Interviewer: The target is 50S ribosomal protein L30e, from the TACK group of archaea.

Its sequence is: MEDEVRLAYSSGKVIIGYRKAVKYLKTGKEKPKAIVIAENMPSHMRDMILYLAKMSNVPVIKYPGKSIDLGRAVRKPFFVSTIVIIDPGESRILELAEQKEGS

The starting minibinder, 79 residues long, is: NEEDEELEYEFTDEQLAAIYAVMAEFLERQGPEGVAALDPGGYGEAAERARRRYYAMLRERLSDEDYRVISSYLMRLAQ

Computed backbone of the complex, before any changes:
Amino acid sequence: MEDEVRLAYSSGKVIIGYRKAVKYLKTGKEKPKAIVIAENMPSHMRDMILYLAKMSNVPVIKYPGKSIDLGRAVRKPFFVSTIVIIDPGESRILELAEQKEGS
Amino acid sequence: NEEDEELEYEFTDEQLAAIYAVMAEFLERQGPEGVAALDPGGYGEAAERARRRYYAMLRERLSDEDYRVISSYLMRLAQ
């Protein structure tokens, strides 16, 4: 999944960061395709993202890694708990999320 | 992504490796709530305490030059 997140970032359109994600979901103009969240996201932050995603009918993908791992995936020098996928680009991130839910 | 490109610094692989090592130590010591308090633009006593601890670790672990680069980057990110 790391490679698909990195490909979505490099070839698609994403919003990186919890605060930017919350702002985008409240006032964003384009409905995102999915929201990726880290395993170690504190419950109050996770609950806020889940609430906003439900209100906007946006699927949530649980990344199999911590916020440091998501930061590495997108090569940022900071912790990343949340990534909003606007356009998956060449990535298969949305397909992998559907397969995991089915399993 | 346009928002990320407003921070026009590209870190070398060596700089990133050193920064990720500090990040890993910070996560181990402070846990997910300590990491959450580092969210850019955060405010309040918890955020200030987390930033103070994190910048102290960066300063202690990194060269003076690398510390100045990352600290400037993170301060701009928090705007």
């Amino acid at each position: 999944m790391e490679d698909e997140v990195r490909l979505a970032y490099s070839s698609g359109k994403v919003i990186i960061g919890y605060r930017k994600a919350v702002k985008y979901l409240k006032t964003g103009k384009e409905k995102p395709k999915a929201i990726v969240i880290a395993e170690n996201m504190p419950s109050h932050m996770r609950d806020m993202i889940l609430y906003l995603a439900k209100m906007s009918n946006v699927p949530v993908i649980k990344y199999p890694g911590k916020s440091i791992d998501l930061g590495r995936a997108v090569r940022k020098p900071f912790f990343v708990s949340t990534i909003v996928i606007i356009d998956p680009g060449e990535s298969r991130i949305l397909e992998l999320a559907e397969q995991k839910e089915g399993s | 992504n346009e928002e990320d490109e407003e921070l026009e610094y590209e870190f070398t692989d060596e700089q990133l490796a050193a920064i990720y090592a500090v990040m890993a130590e910070f996560l181990e010591r402070q846990g997910p709530e300590g990491v959450a308090a580092l969210d850019p633009g955060g405010y309040g006593e918890a955020a200030e305490r987390a930033r103070r601890r994190y910048y102290a670790m960066l300063r202690e672990r990194l060269s003076d030059e690398d510390y100045r680069v990352i600290s400037s980057y993170l301060m701009r990110l928090a705007q």

Where is the site?

Designer: It centres on the target loop carrying P77, F78 and F79, with R19, N40, P42 and I68 around it. The binder's helices 1, 2 and 4 meet that loop. Every structure and outcome here is computed, with no measured affinity behind it.

Interviewer: Would swapping the starting design for N1W/Y20W/P32I improve predicted binding?

Designer: No, it's a lateral move, so the start remains the running best. W1 trades a hydrogen bond to the target's V14 for contact with F78 and F79. W20 keeps tyrosine's contacts and adds target R75, while I32 still meets target N40. Losses at binder L27, E33 and A36 may offset the gains.

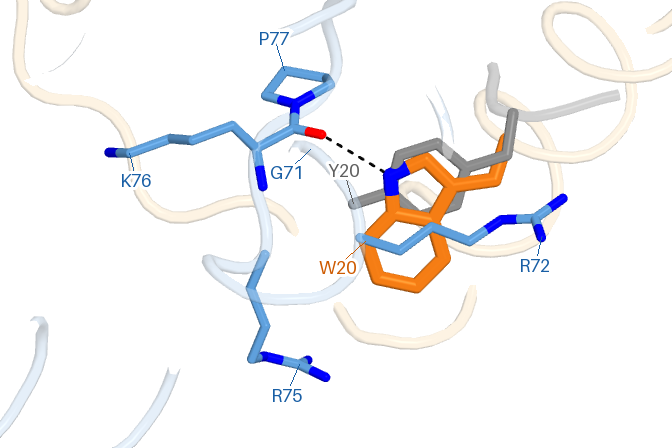
Y20W near target R72, R75 and K76, with the old side chain gray, the new one orange and target residues blue. Each close-up shows one of several predicted models, with close polar atoms joined by dashes; the text goes by what most predictions agree on, which may be fewer bonds.

Interviewer: Is E3V/Y73W/L77F predicted to bind more tightly than the running best?

Designer: No, much more weakly. V3 stays off the target, and W73 and F77 reach the same residues as before, the target's P77 and F78. Binder L74 gains a contact and L16 loses one, which hardly explains such a drop.

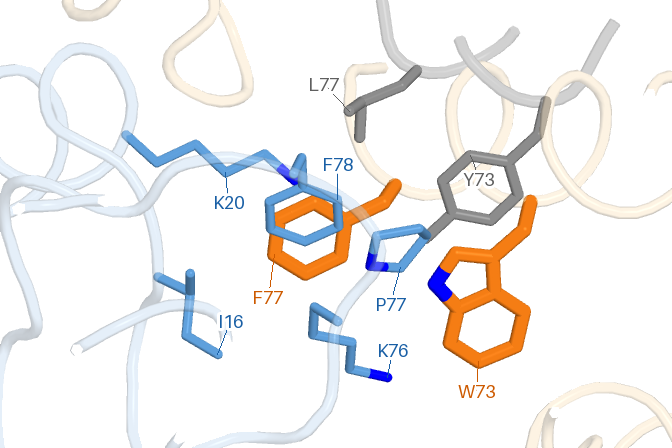
Y73W/L77F beside target P77 and F78.

Interviewer: True or false: N1E/D4N/L38F weakens predicted binding.

Designer: True. E1 loses the hydrogen bond to the target's V14 backbone, N4 gives up a faint contact, and F38 meets target F79 as leucine does. The loosened N-terminus may contribute, but nothing isolates it.

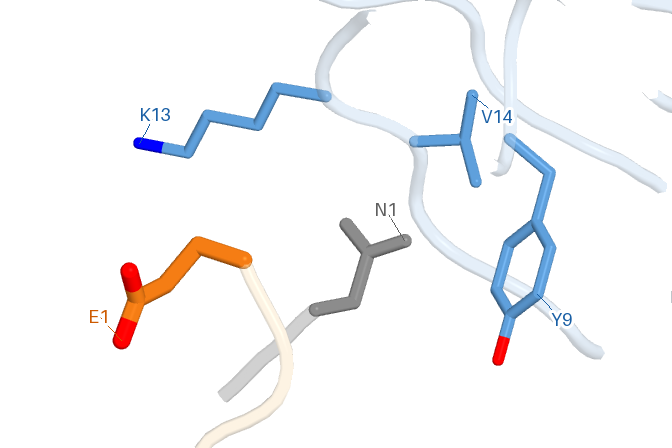
N1E near target Y9, K13 and V14.

Interviewer: Could N1S/D4S/P32V weaken the interaction?

Designer: Yes, it's predicted to. Neither serine holds the target. V32 keeps target N40, but binder E33 loses target P42 and A36 loses M45, as they do alongside I32. Proline may help position the start of helix 2.

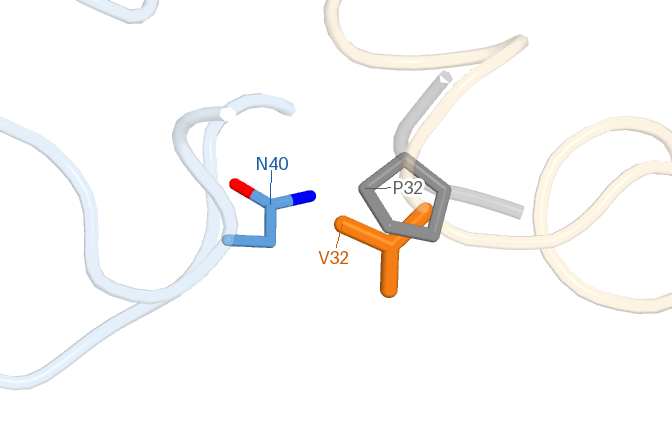
P32V beside target N40.

Interviewer: Does A24V/V35T/A36L make the binder stickier?

Designer: No, it's modelled as less sticky. V24 settles against the target's I68, but the more polar T35 lets go of F79, and the larger L36 keeps P42 while losing M45. Binder P32 and E33 detach too, suggesting that helix 2 fits less well.

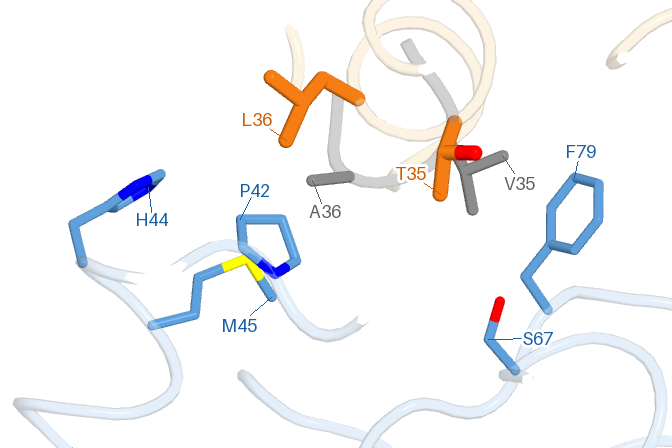
V35T/A36L near target P42, M45 and F79.

Interviewer: Up, down or flat: how does E33D/L74Q affect predicted binding?

Designer: Sharply down. The shorter D33 only grazes the target's P42. Q74 improves on leucine's faint contacts, hydrogen-bonding to the target's P77 backbone and touching F78. Burying an amide in a hydrophobic spot may cost more than that bond repays.

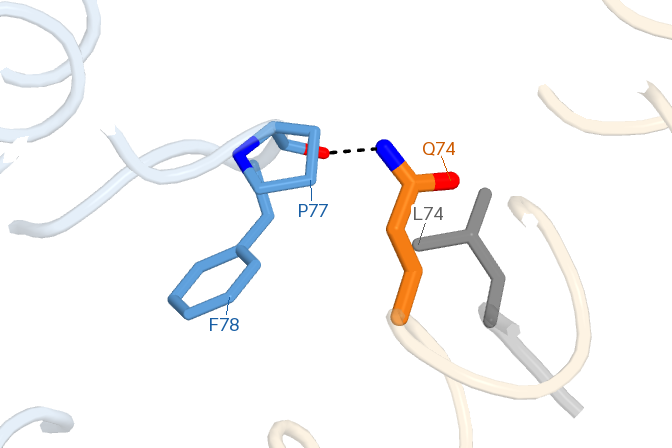
L74Q beside target P77 and F78.

Interviewer: Would A24D/L27W/I70V improve on the running best?

Designer: No, it's a predicted setback. D24 forms a salt bridge with the target's R72, but W27 leaves F79 for N40 and K66. The smaller V70 nearly loses target P77, and binder L16 and M23 lose it entirely. New polar contacts apparently don't replace that hydrophobic cover.

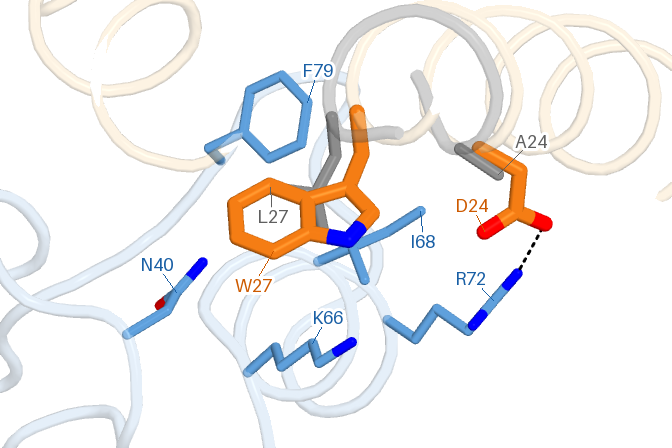
A24D/L27W near target N40, K66, R72 and F79.

Interviewer: Does V35N/D39N/L77F bind more tightly?

Designer: No, the computed binding is weaker, and the binder shifts position. N35 loses the target's F79, N39 exchanges R19 for a hydrogen bond to S67, and binder F77 only brushes F78. As with threonine, a polar residue at 35 seems a poor partner for an aromatic ring.

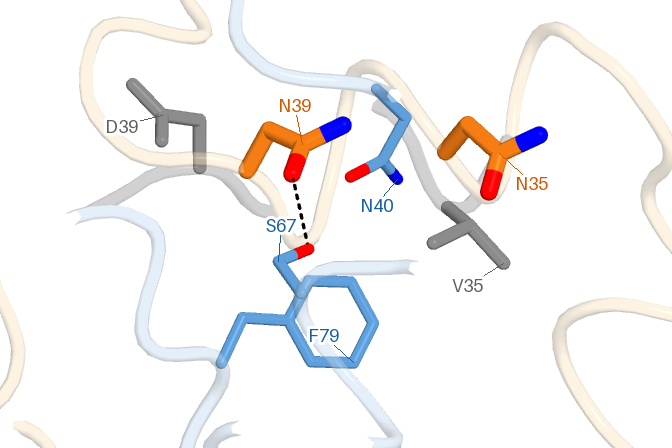
V35N/D39N near target N40, S67 and F79, with the old binder laid onto the new pose.

Interviewer: True or false: E6D/L27Q/D39E makes a weaker binder.

Designer: False, it's predicted to be stronger and becomes the running best. D6 stays off the target, and Q27 keeps leucine's contact with target F79. E39 leaves the target's R19 to lie against F79 and hydrogen-bond with both the backbone and side chain of S81. Glutamate's extra reach is a plausible cause, though the changes come together.

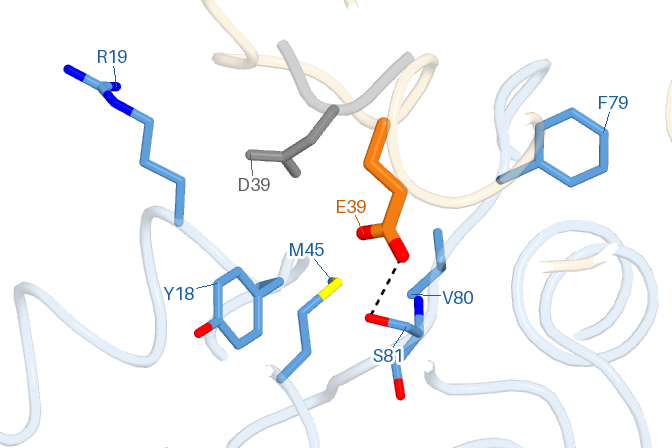
D39E among target R19, F79 and S81.

Interviewer: Could I19F/Q27W/V35Q weaken the interaction?

Designer: Yes, the predicted loss is large. F19 still meets the target's P77, and W27 spreads across N40, K66 and F79. Q35 abandons F79 for a hydrogen bond to N40, and binder F26 loses F79 too. The larger side chains may be crowding that ring's neighbours away.

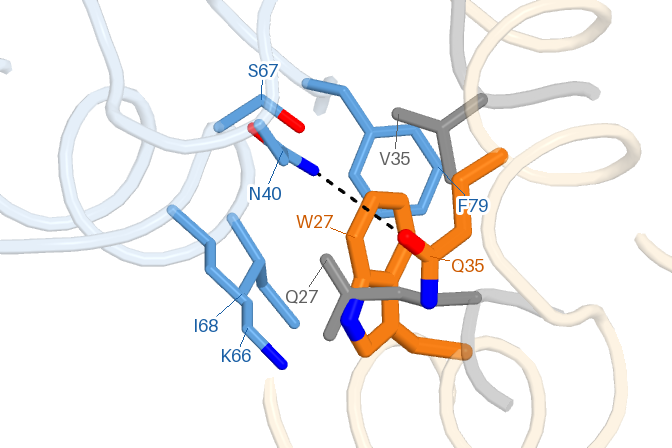
Q27W/V35Q near target N40, K66 and F79.

Interviewer: Is A36I/Y73I stickier?

Designer: No, less sticky in the prediction. I36 keeps alanine's contacts with the target's P42 and M45, but I73 reaches neither P77 nor F78. Losing tyrosine's broad ring there is the likelier cost.

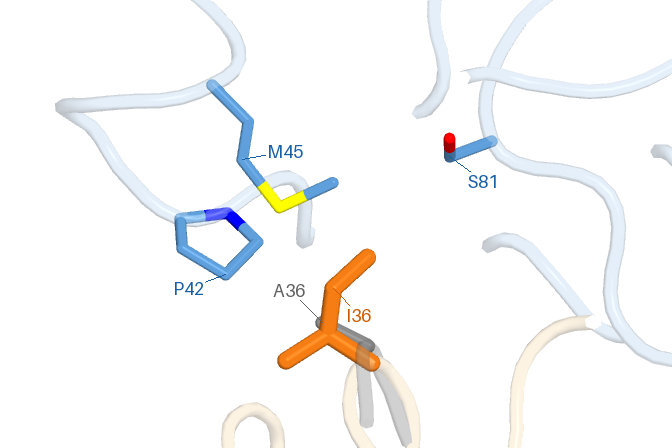
A36I beside target P42 and M45.

Interviewer: Up, down or flat for V35A/I70Y?

Designer: Predicted binding goes up, making this the running best. A35 still touches the target's F79, and binder P32 regains target N40, perhaps because alanine lets helix 2 sit closer. Y70 keeps isoleucine's contact with target P77 and adds a hydrogen bond to its backbone. Either change could be responsible.

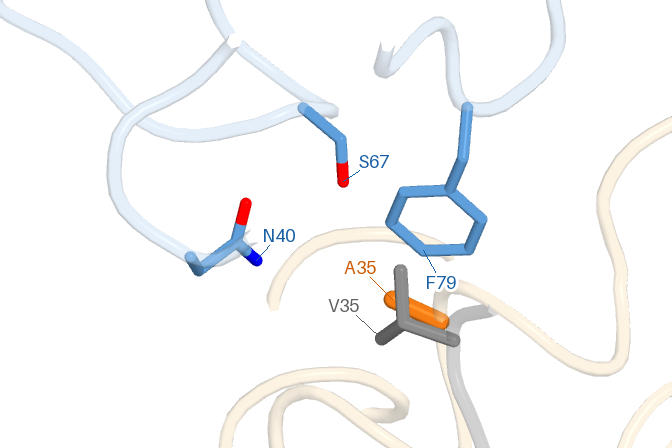
V35A near target N40, S67 and F79.

Interviewer: Would swapping in Q27Y/A35E be an improvement?

Designer: No, it's a major predicted setback. Y27 keeps the target's K66 but loses F79 and glutamine's hydrogen bond to N40. E35 bonds to target N40 and S67 while still touching F79, yet it probably brings charge and bulk into a tight space.

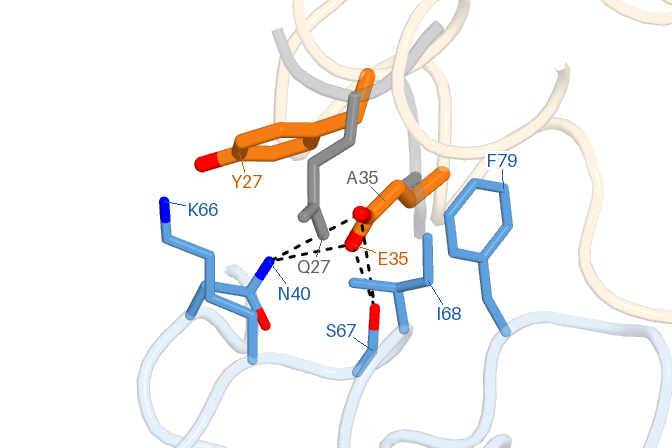
Q27Y/A35E near target N40, K66, S67 and F79.

Interviewer: Does D13M/L16A bind more tightly?

Designer: No, predicted binding is essentially unchanged, and the running best stands. Position 13 has no steady contact either way, and A16 gives up only a glancing touch on the target's P77. Both look peripheral in this design.

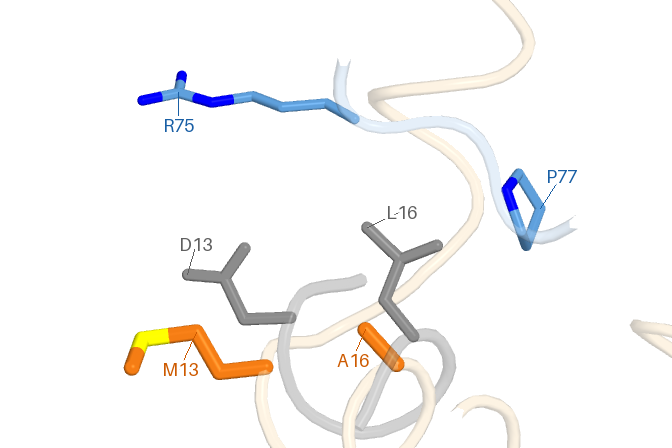
D13M/L16A near target R75 and P77.

Interviewer: True or false: F11I/Y73K weakens the binder.

Designer: True, according to the prediction. I11 sits more firmly on the target's P77, but K73 loses both P77 and F78. Like isoleucine, lysine seems unable to stand in for the ring at 73.

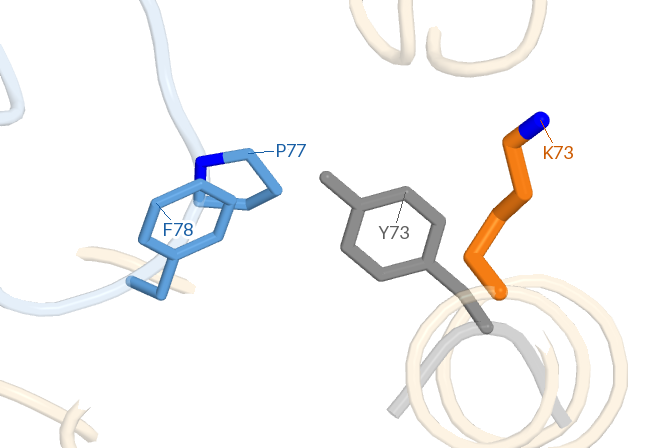
Y73K beside target P77 and F78.

Interviewer: Could N1L/P40W/G42E weaken the interaction?

Designer: Yes, it's expected to weaken it greatly. L1 loses the target's K13, and W40 gives up proline's contact with F78, only skimming R19 and K20. E42 gains a salt bridge to target R19, but replacing both proline and glycine may upset the binder loop's shape.

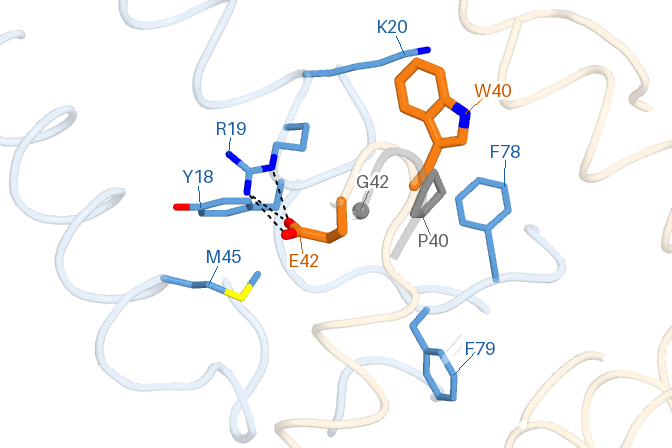
P40W/G42E near target R19, K20 and F78.

Interviewer: Does E10H/F26Y/G42M make the binder stickier?

Designer: Yes, it's modelled as stickier and becomes the running best. H10 stays off the target, and Y26 keeps a ring against target F79. M42 lies along the target's R19, which glycine hardly reaches, plausibly covering arginine's hydrocarbon stem. No single change can take the credit, but glycine evidently isn't required at 42.

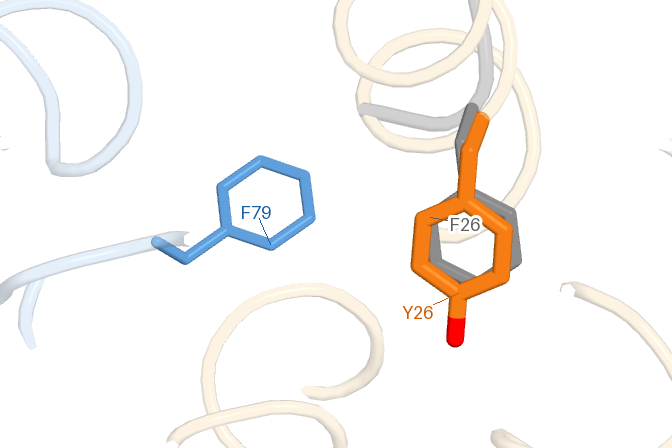
F26Y beside target F79.

Interviewer: Up, down or flat for N1S/E3S/Y43H?

Designer: Flat in the prediction, so the running best stays. The serines drop contacts with the target's Y9 and I15, and binder D4 loses its bonds to Y9 and K76. H43, like tyrosine, just grazes target R19, while M42 gains target M45. The N-terminal contacts appear to contribute little here.

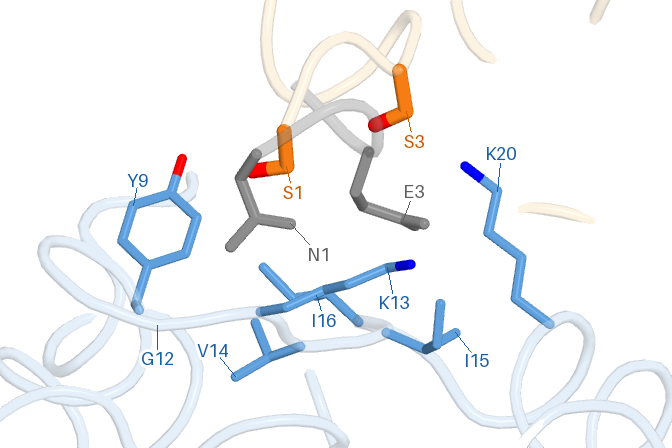
N1S/E3S near target Y9 and I15.

Interviewer: Would Q27K/A36M/P40Y improve on the running best?

Designer: No, predicted binding falls steeply. K27 loses the hydrogen bond to the target's N40 and nearly leaves F79, while M36 loses M45. Y40 trades target F78 for Y18, P42, M45 and S81. Binder Y26, P32 and E33 all detach, so the added bulk may be prising the interface open.

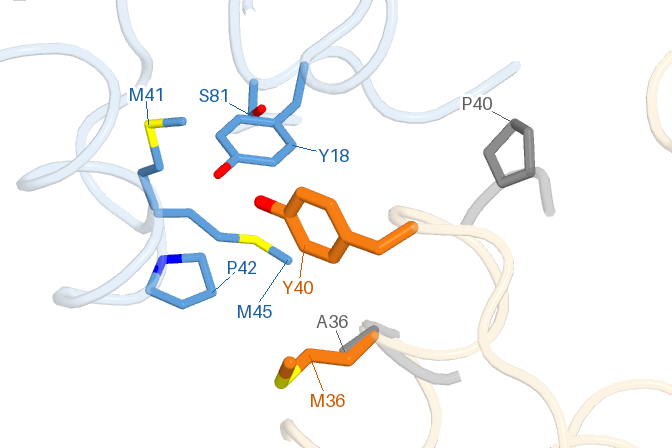
A36M/P40Y near target Y18, P42, M45 and S81, with the old binder laid onto the new pose.

Interviewer: Which design is best overall?

Designer: The one carrying E6D/E10H/F26Y/L27Q/V35A/D39E/G42M/I70Y. It's predicted to bind far better than the start, with a confidently modelled interface.

Its sequence is: NEEDEDLEYHFTDEQLAAIYAVMAEYQERQGPEGAAALEPGMYGEAAERARRRYYAMLRERLSDEDYRVYSSYLMRLAQ

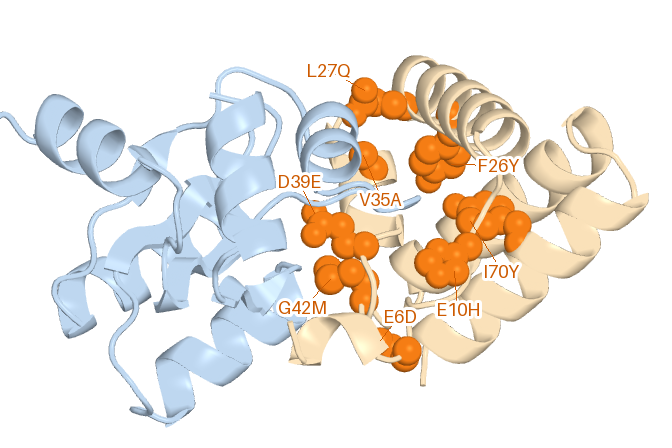
The final complex, with the target pale blue, the binder pale orange and side chains that differ from the start as orange spheres.

Interviewer: What does this target want from a binder?

Designer: The predictions favor close, largely hydrophobic cover over its P77, F78 and F79. Binder M23 spans all of them. F11, I19, Y70 and Y73 surround target P77; P40, Y73 and L77 meet F78; and Y26, Q27, A35 and L38 enclose F79.

They also favor alanine at 35 and 36, proline at 40, tyrosine at 73 and methionine at 42, along with side chains that both rest on the loop and hydrogen-bond to the target, as Q27, E39 and Y70 do. The N-terminus and positions 13 and 16 look more forgiving.

Because changes come in groups, each preference is an inference. Still, the predictions argue against aromatics or lysine at 27, polar residues at 35, extra bulk at 36 or 40, and any salt bridge or hydrogen bond gained at the expense of covering that central loop.